Engineer: The target is a thioredoxin from Comamonas: MNSDQAPVGVVCLCAAWCGVCRQYAPEFEALKARFPQVRFDWVDVEDEEEVVGDVDVETFPTLLIGQGSKALFLGPLLPQIKVLERLLTSLLAGESGGTAVSEEADALWQRVCKKWQ

The starting antibody Fv, heavy chain (HC) and light chain (LC): VH: DVQLQESGPSLVKPSQTLSLTCSVTGDLIIYYIWSWIRKFPGNRLEYMGYVDMLGDTSYNPSLKSRISITRDTSKNQYYLDLNSVTTEDTATYYCANIFRGYWGQGTLVTVSA VL: DIVLTQSPATLSVTPGNSVSLSCRASQSVKNYLHWYQQKSHESPRLLIKYASRRQSGIPSRFRGRGRGTRFRLSINSVETEDFGMYFCQQKHRGQFTFGGGTKLEIK

In silico complex, binder last:
Amino acid sequence: MNSDQAPVGVVCLCAAWCGVCRQYAPEFEALKARFPQVRFDWVDVEDEEEVVGDVDVETFPTLLIGQGSKALFLGPLLPQIKVLERLLTSLLAGESGGTAVSEEADALWQRVCKKWQ
Amino acid sequence: DVQLQESGPSLVKPSQTLSLTCSVTGDLIIYYIWSWIRKFPGNRLEYMGYVDMLGDTSYNPSLKSRISITRDTSKNQYYLDLNSVTTEDTATYYCANIFRGYWGQGTLVTVSA
Amino acid sequence: DIVLTQSPATLSVTPGNSVSLSCRASQSVKNYLHWYQQKSHESPRLLIKYASRRQSGIPSRFRGRGRGTRFRLSINSVETEDFGMYFCQQKHRGQFTFGGGTKLEIK
């Protein structure tokens, strides 16, 4: 990676009422320790609706990954943490998702970046 | 295209178990929350419960002692068992993904001696 | 327990007129309030998510508004195809409940 590039960020979109989310949260936190160059954030879609906006989160976990001003991934993942680990490792190695990420995903990523400032 | 279809008996005797199947095509059930809802003769809808992405369940407290929702990911199906039925369980039963707005056609189950 | 109370129970209207249907929650559901239409012998059809987000294929004459505990569904210039039952539904905090419904019928 170019050392001048913005760090990658990973956001888990989840809901506290959902048992899948409660089981996923500690694994997500543990993964954070293994990627110190990556920013991790947990967004409860019912508590942070201003960040989520009009994005329709239809299942959990839903992951958002971005860098700079661009989203790199927005979508559901299977709830095994190794699935996220493989995706994150692939994106950090410079492999793109190959396909365009929607304008909706970019807008969500920008709201997340604003939240972090 | 996502389609859901309920199947099972249309007549169940009191004290028996009502068992229904929801068959899902066009999507994999492992990715979503899947629900059972029923509509009583007076047009009242009641949310019964769901099964989630790990196969864990959440039930309406009023049904908790009698309800079981399960799934078979290899068949892409999920199921409703409602124990110890009475005539008050007569309703049209729907399977649904209420987050995405997909519903089955509904199946009328009559509980009668 | 979040109770959704819909009013009126029945609303008679002449086609071409506009109507507003009410749904009141016993406690705040923020914007996690959804509207369904159900015609005779059909499954429920999702009209509006998140109080105001009209779903694909739903005519613009349907408009939802509200937040917290008070919600309305408006139908501008009712058409004959609009008659049937309307339900509100909430998913806030995993407590999924339906309102009692409003029947929209021809006057």

Where do they meet?

Analyst: HC covers a largely hydrophobic target patch around Trp17, Val20, Phe60 and Leu78. LC faces an acidic stretch that includes Glu46, Glu49 and Asp56, and both chains reach Glu58. Numbering is sequential along each chain, and residues without HC or LC belong to the target. Every structure and outcome here comes from a prediction model, with no lab measurement.

Engineer: The first round swaps LC asparagine 31 to lysine.

Analyst: It ranks better and becomes the incumbent. In CDR-L1, the asparagine only grazes Glu49, whereas lysine hydrogen-bonds to the Gly53 backbone. Its reach and positive charge probably suit this acidic region.

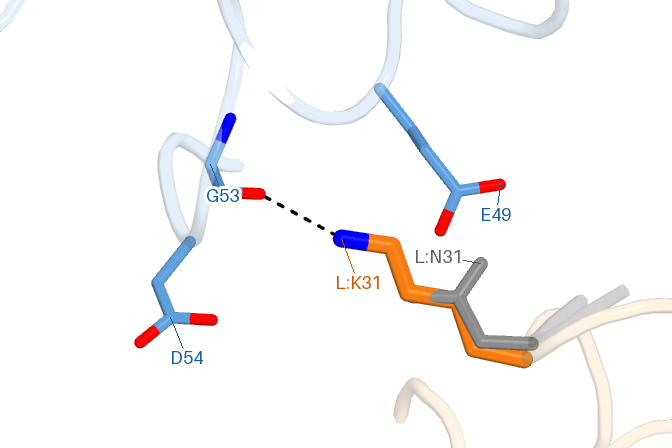
LC asparagine 31 to lysine near Glu49, Gly53 and Asp54, with the old side chain gray, the new one orange and target residues blue. Dashes in these pictures mark polar contacts in a single prediction; the text follows the consensus of the predictions, so the two can differ.

Engineer: What about HC aspartate 56 to leucine?

Analyst: That is expected to enhance affinity, so it is kept. This CDR-H2 position trades a hydrogen bond to Gln23 for nonpolar contact with Gly19 and Gln23, while HC Asp52 gains a hydrogen bond to the Val20 backbone. Covering this surface may be worth more than the original polar link.

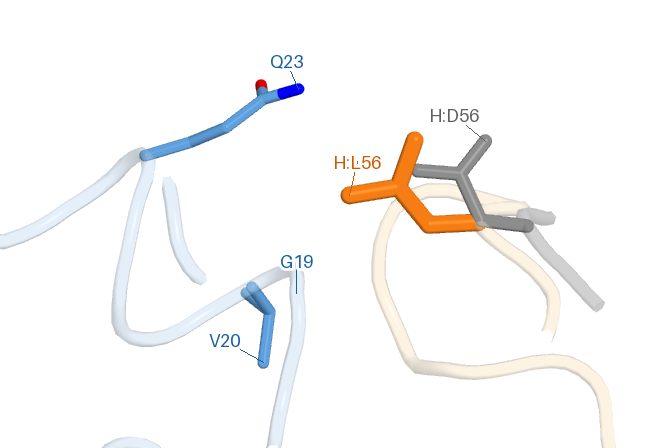
HC aspartate 56 to leucine, with Gly19, Val20 and Gln23.

Engineer: And HC methionine 53 to proline?

Analyst: It scores far above the incumbent and replaces it. Methionine in CDR-H2 lies against Val20 and Phe60; proline touches Val20 and Pro79. HC Ile33 switches from Trp17 to Phe60, HC Tyr31 reaches Leu77, and HC Asp52 meets Cys18. A compact, rigid ring plausibly lets its neighbours settle closer.

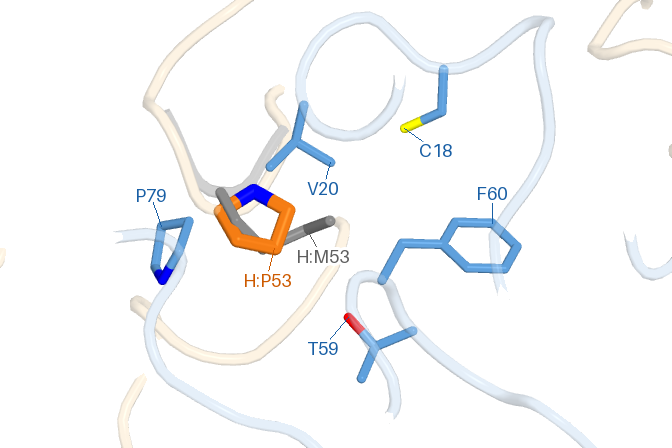
HC methionine 53 to proline, with Val20, Phe60 and Pro79.

Engineer: How does HC tyrosine 50 to leucine fare?

Analyst: It ranks about level, so tyrosine stays. The CDR-H2 ring rests on Trp17, which leucine hardly reaches, and LC His92 loses its hydrogen bond to Glu46. Neither contact seems essential.

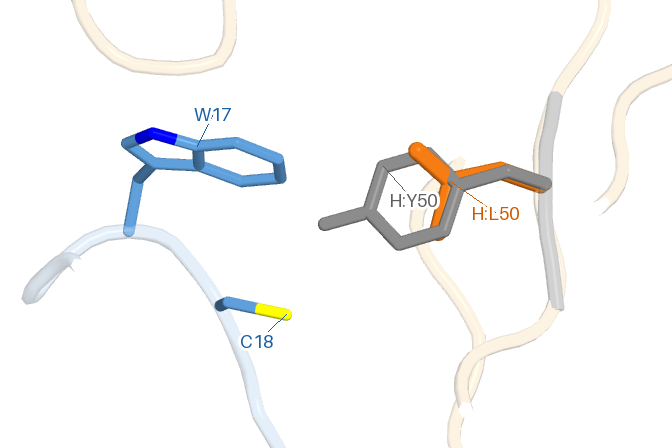
HC arginine-free close-up aside, this is HC tyrosine 50 to leucine, with Trp17 and Cys18.

Engineer: HC arginine 100 to leucine?

Analyst: Expected affinity is reduced, and the swap is dropped. Leucine still touches Glu58 from CDR-H3 but cannot form arginine's salt bridge with it, which suggests the charge matters.

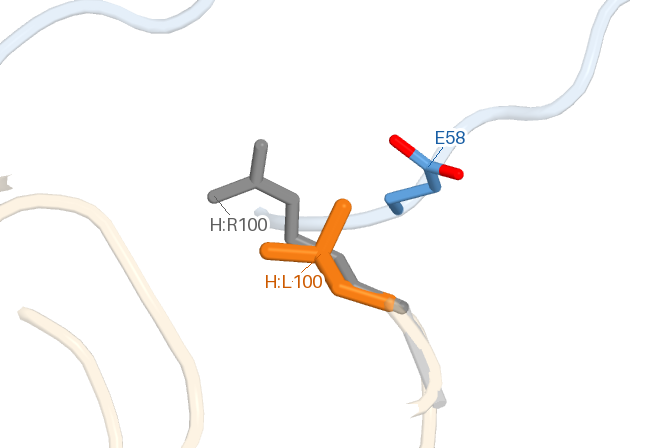
HC arginine 100 to leucine, beside Glu58.

Engineer: What does LC tyrosine 32 to glutamine do?

Analyst: It scores on a par with the incumbent, which stands. Glutamine keeps this CDR-L1 position against Glu46 but loses the hydrogen bond to the Val45 backbone. The LC Lys31 bond to Gly53 and the HC Leu56 contact with Gln23 also go. The contacts don't explain why those losses cost so little.

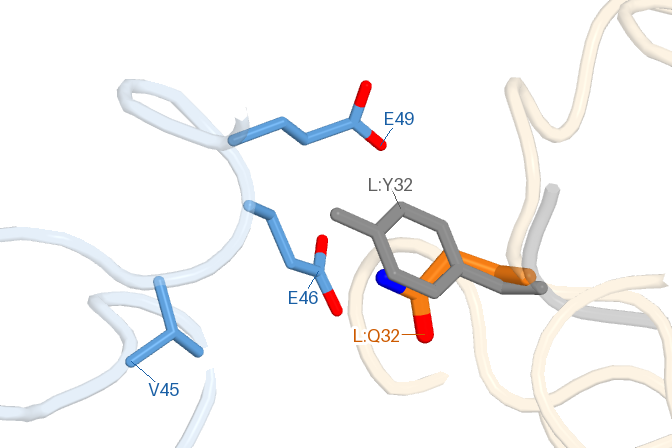
LC tyrosine 32 to glutamine, with Val45, Glu46 and Glu49.

Engineer: Take HC isoleucine 30 to arginine.

Analyst: Predicted affinity is essentially unchanged, and isoleucine remains. Both residues lean on Leu78 from CDR-H1, arginine presumably using the hydrocarbon part of its side chain.

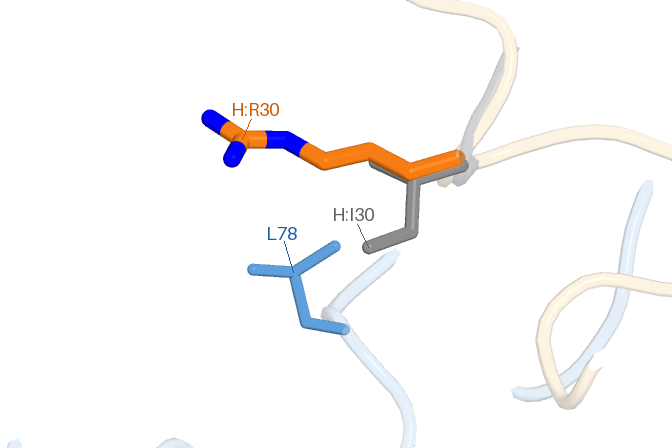
HC isoleucine 30 to arginine, beside Leu78.

Engineer: And LC tyrosine 32 to phenylalanine?

Analyst: It ranks about the same and is not adopted. Without the hydroxyl, the Val45 hydrogen bond disappears, but the ring touches Glu46 and Glu49. LC Lys30 gains a salt bridge to Glu49, and LC His92 settles against Glu46. Both swaps here suggest the Val45 bond is dispensable.

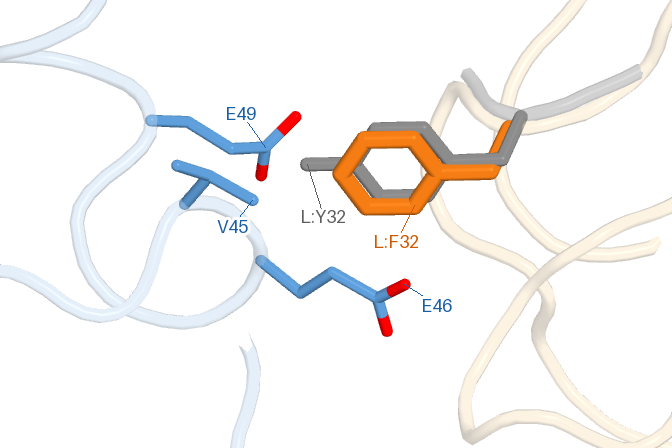
LC tyrosine 32 to phenylalanine, with Val45, Glu46 and Glu49.

Engineer: What happens with HC phenylalanine 99 to threonine?

Analyst: It scores far below the incumbent and is discarded. The CDR-H3 phenylalanine spans Trp17 and Glu58, while threonine reaches only Glu58. HC Ile33 also loses Phe60, though LC His92 gains contact with Glu46. The small side chain probably leaves a gap in the hydrophobic centre.

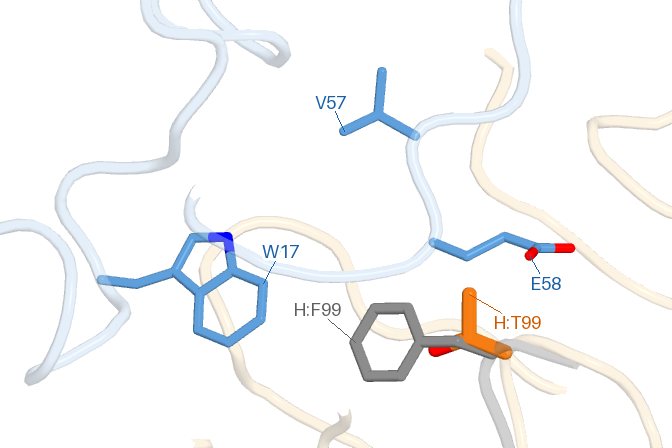
HC phenylalanine 99 to threonine, with Trp17, Val57 and Glu58.

Engineer: HC arginine 100 to tyrosine?

Analyst: This ranks far worse, so arginine stays. Like leucine, tyrosine touches Glu58 without a salt bridge. Its rigid bulk may add to the cost, though the contacts don't show why it falls further.

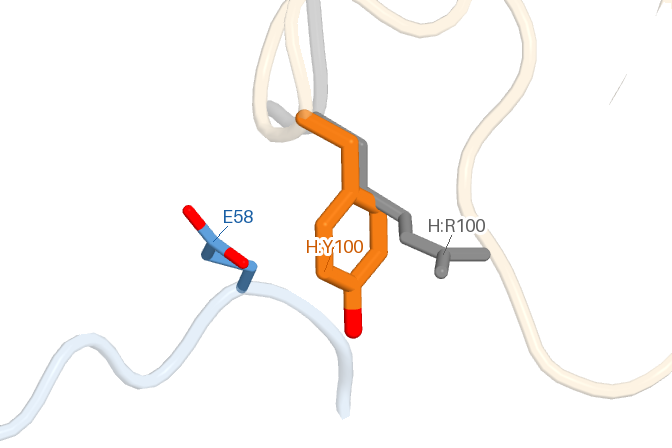
HC arginine 100 to tyrosine, beside Glu58.

Engineer: How about HC isoleucine 33 to asparagine?

Analyst: It is expected to reduce affinity sharply and is set aside. Isoleucine in CDR-H1 sits against Phe60. With asparagine, the model cannot place the antibody reliably, so there are no new contacts to trust. A polar amide likely suits this hydrophobic spot poorly.

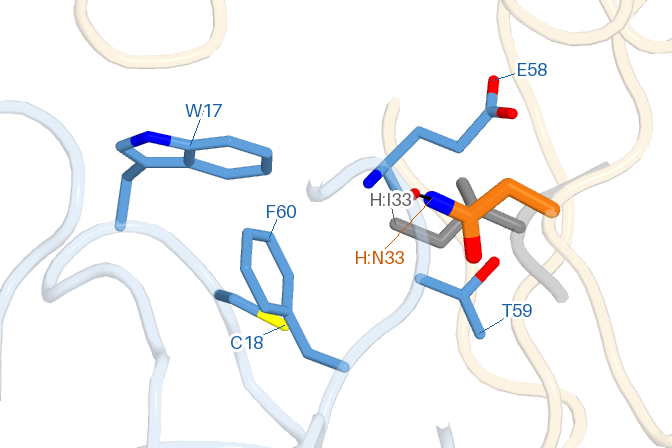
HC isoleucine 33 to asparagine, with Trp17, Thr59 and Phe60.

Engineer: And HC proline 53 to glutamine?

Analyst: That scores below the incumbent, which keeps proline. Glutamine retains Val20 and adds hydrogen bonds to Thr59 and the Phe60 backbone, but gives up Pro79. HC Ile33 reverts from Phe60 to Trp17, and HC Asp52 no longer nestles against Cys18 and Val20. The new bonds apparently cannot make up for that lost fit.

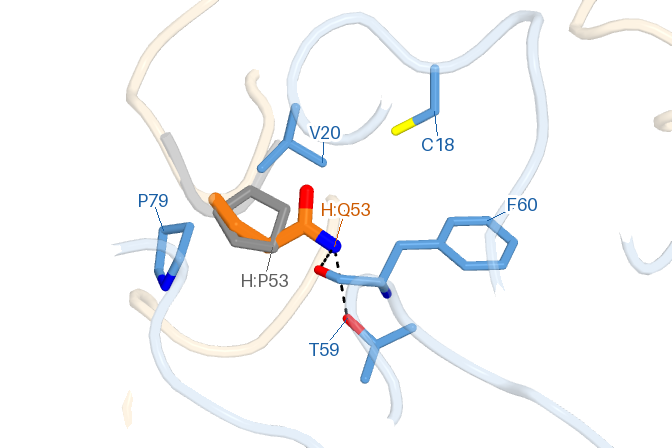
HC proline 53 to glutamine, with Val20, Thr59, Phe60 and Pro79.

Engineer: What about HC arginine 100 to lysine?

Analyst: It ranks level, leaving the incumbent in place. Lysine lies less closely against Glu58 but preserves the salt bridge. Set beside leucine and tyrosine, this points to positive charge as the requirement.

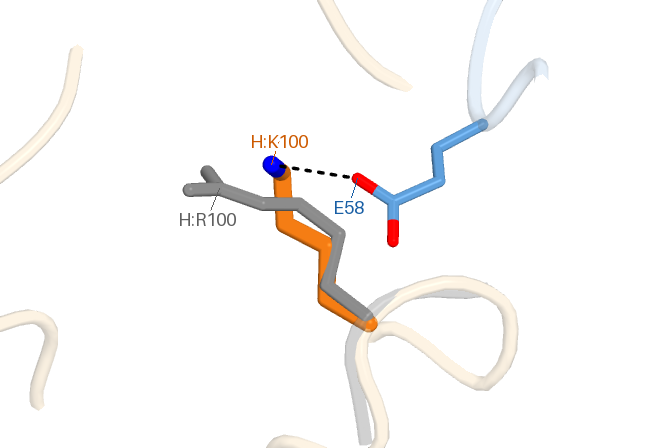
HC arginine 100 to lysine, beside Glu58.

Engineer: LC lysine 31 to arginine?

Analyst: Expected affinity holds steady, and lysine is retained. Arginine keeps the Gly53 hydrogen bond and adds a salt bridge to Glu49, which also gains a hydrogen bond from LC Tyr32. The extras bring no evident benefit, and either long, positive side chain seems to serve.

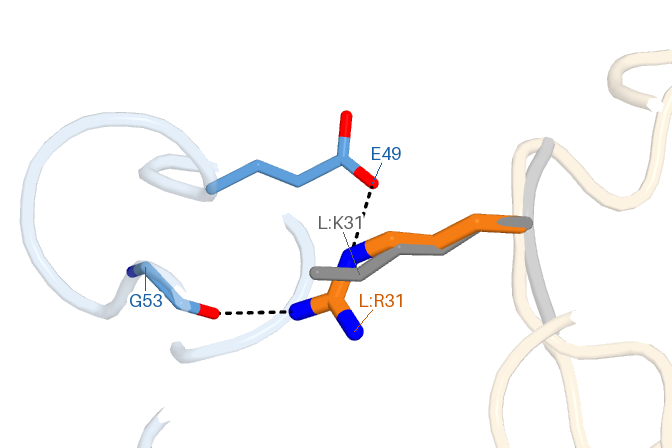
LC lysine 31 to arginine, with Glu49 and Gly53.

Engineer: How does HC phenylalanine 99 to histidine compare?

Analyst: It ranks worse and is not kept. Histidine holds on to Glu58 and hydrogen-bonds to Asp56, but loses Trp17. HC Ile33 shifts from Phe60 to Trp17, and LC Lys49 lies less snugly on Asp56. Histidine's ring may fill the space better than threonine, yet neither matches a large nonpolar one.

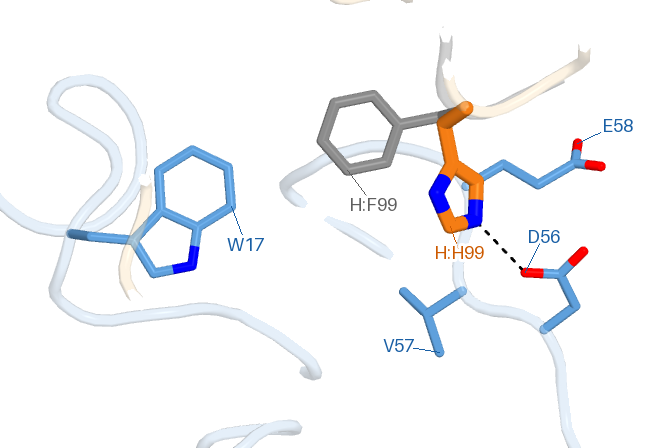
HC phenylalanine 99 to histidine, with Trp17, Asp56 and Glu58.

Engineer: HC proline 53 to tryptophan?

Analyst: It scores far below the incumbent, so proline remains. No dependable binding arrangement emerges. The indole is probably too large for proline's place between Val20 and Pro79.

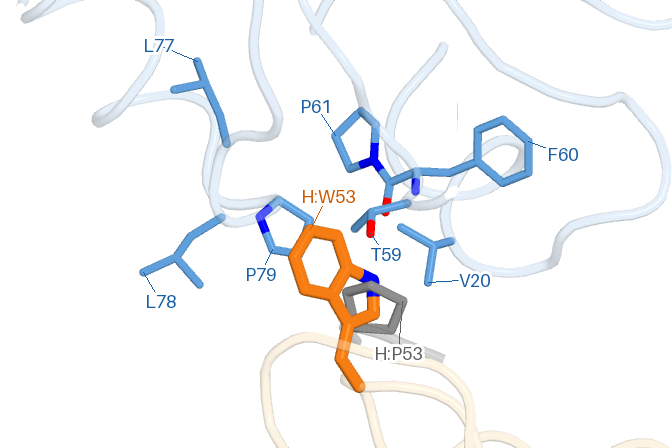
HC proline 53 to tryptophan, with Val20, Phe60 and Pro79.

Engineer: And HC proline 53 to tyrosine?

Analyst: A large reduction in affinity is expected, and the incumbent stands. Proline's fit against Val20 and Pro79 again gives way to an uncertain complex. Methionine, glutamine and both aromatics all trail proline, consistent with a tight space, a need for a constrained backbone, or both.

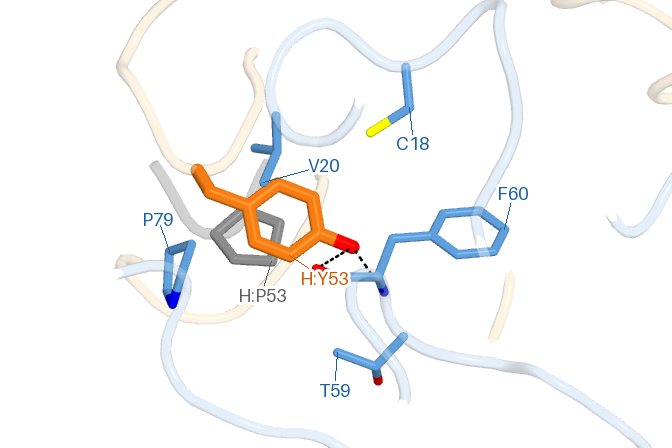
HC proline 53 to tyrosine, with Val20, Phe60 and Pro79.

Engineer: What does LC lysine 91 to valine do?

Analyst: It scores about the same and is not carried forward. Either side chain in CDR-L3 only brushes Glu46, though with valine LC Tyr32 gains a hydrogen bond to Glu49. A charge this loosely engaged seems to contribute little.

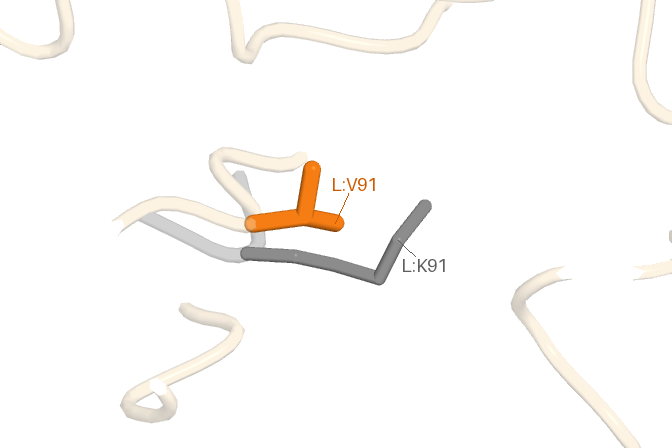
LC lysine 91 to valine, with no target residue near enough to draw.

Engineer: Which design comes out best overall?

Analyst: The one combining LC asparagine 31 to lysine, HC aspartate 56 to leucine and HC methionine 53 to proline. It ranks far better than the start, and its interface is predicted with confidence.

Its sequences are: VH: DVQLQESGPSLVKPSQTLSLTCSVTGDLIIYYIWSWIRKFPGNRLEYMGYVDPLGLTSYNPSLKSRISITRDTSKNQYYLDLNSVTTEDTATYYCANIFRGYWGQGTLVTVSA VL: DIVLTQSPATLSVTPGNSVSLSCRASQSVKKYLHWYQQKSHESPRLLIKYASRRQSGIPSRFRGRGRGTRFRLSINSVETEDFGMYFCQQKHRGQFTFGGGTKLEIK

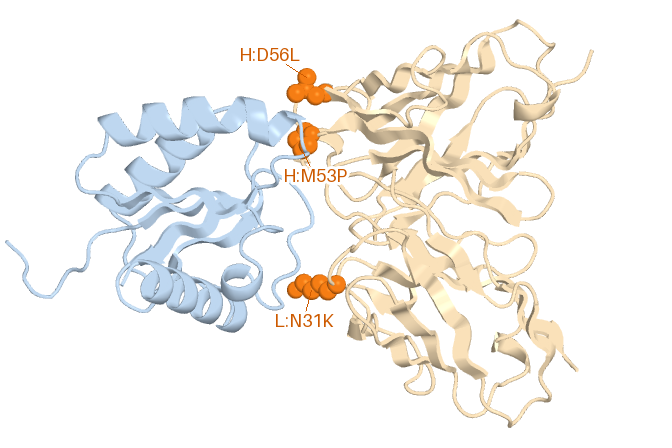
The whole final complex, with the target pale blue, the binder pale orange and side chains that differ from the start as orange spheres.

Engineer: So what does this target want from a binder?

Analyst: The predictions favor a close-fitting hydrophobic centre: compact proline at HC 53 against Val20 and Pro79, isoleucine at HC 33 against Phe60, phenylalanine at HC 99 against Trp17, and leucine at HC 56 over Gly19 and Gln23. Along the acidic side, they favor arginine or lysine at HC 100, pairing with Glu58, and at LC 31, reaching the Gly53 backbone. HC 30, HC 50, LC 32 and LC 91 tolerate the swaps tried.

They argue against bulk at HC 53, polar replacements at HC 33 or HC 99, and losing the charge at HC 100. Extra hydrogen bonds are not predicted to compensate for disturbing the hydrophobic fit.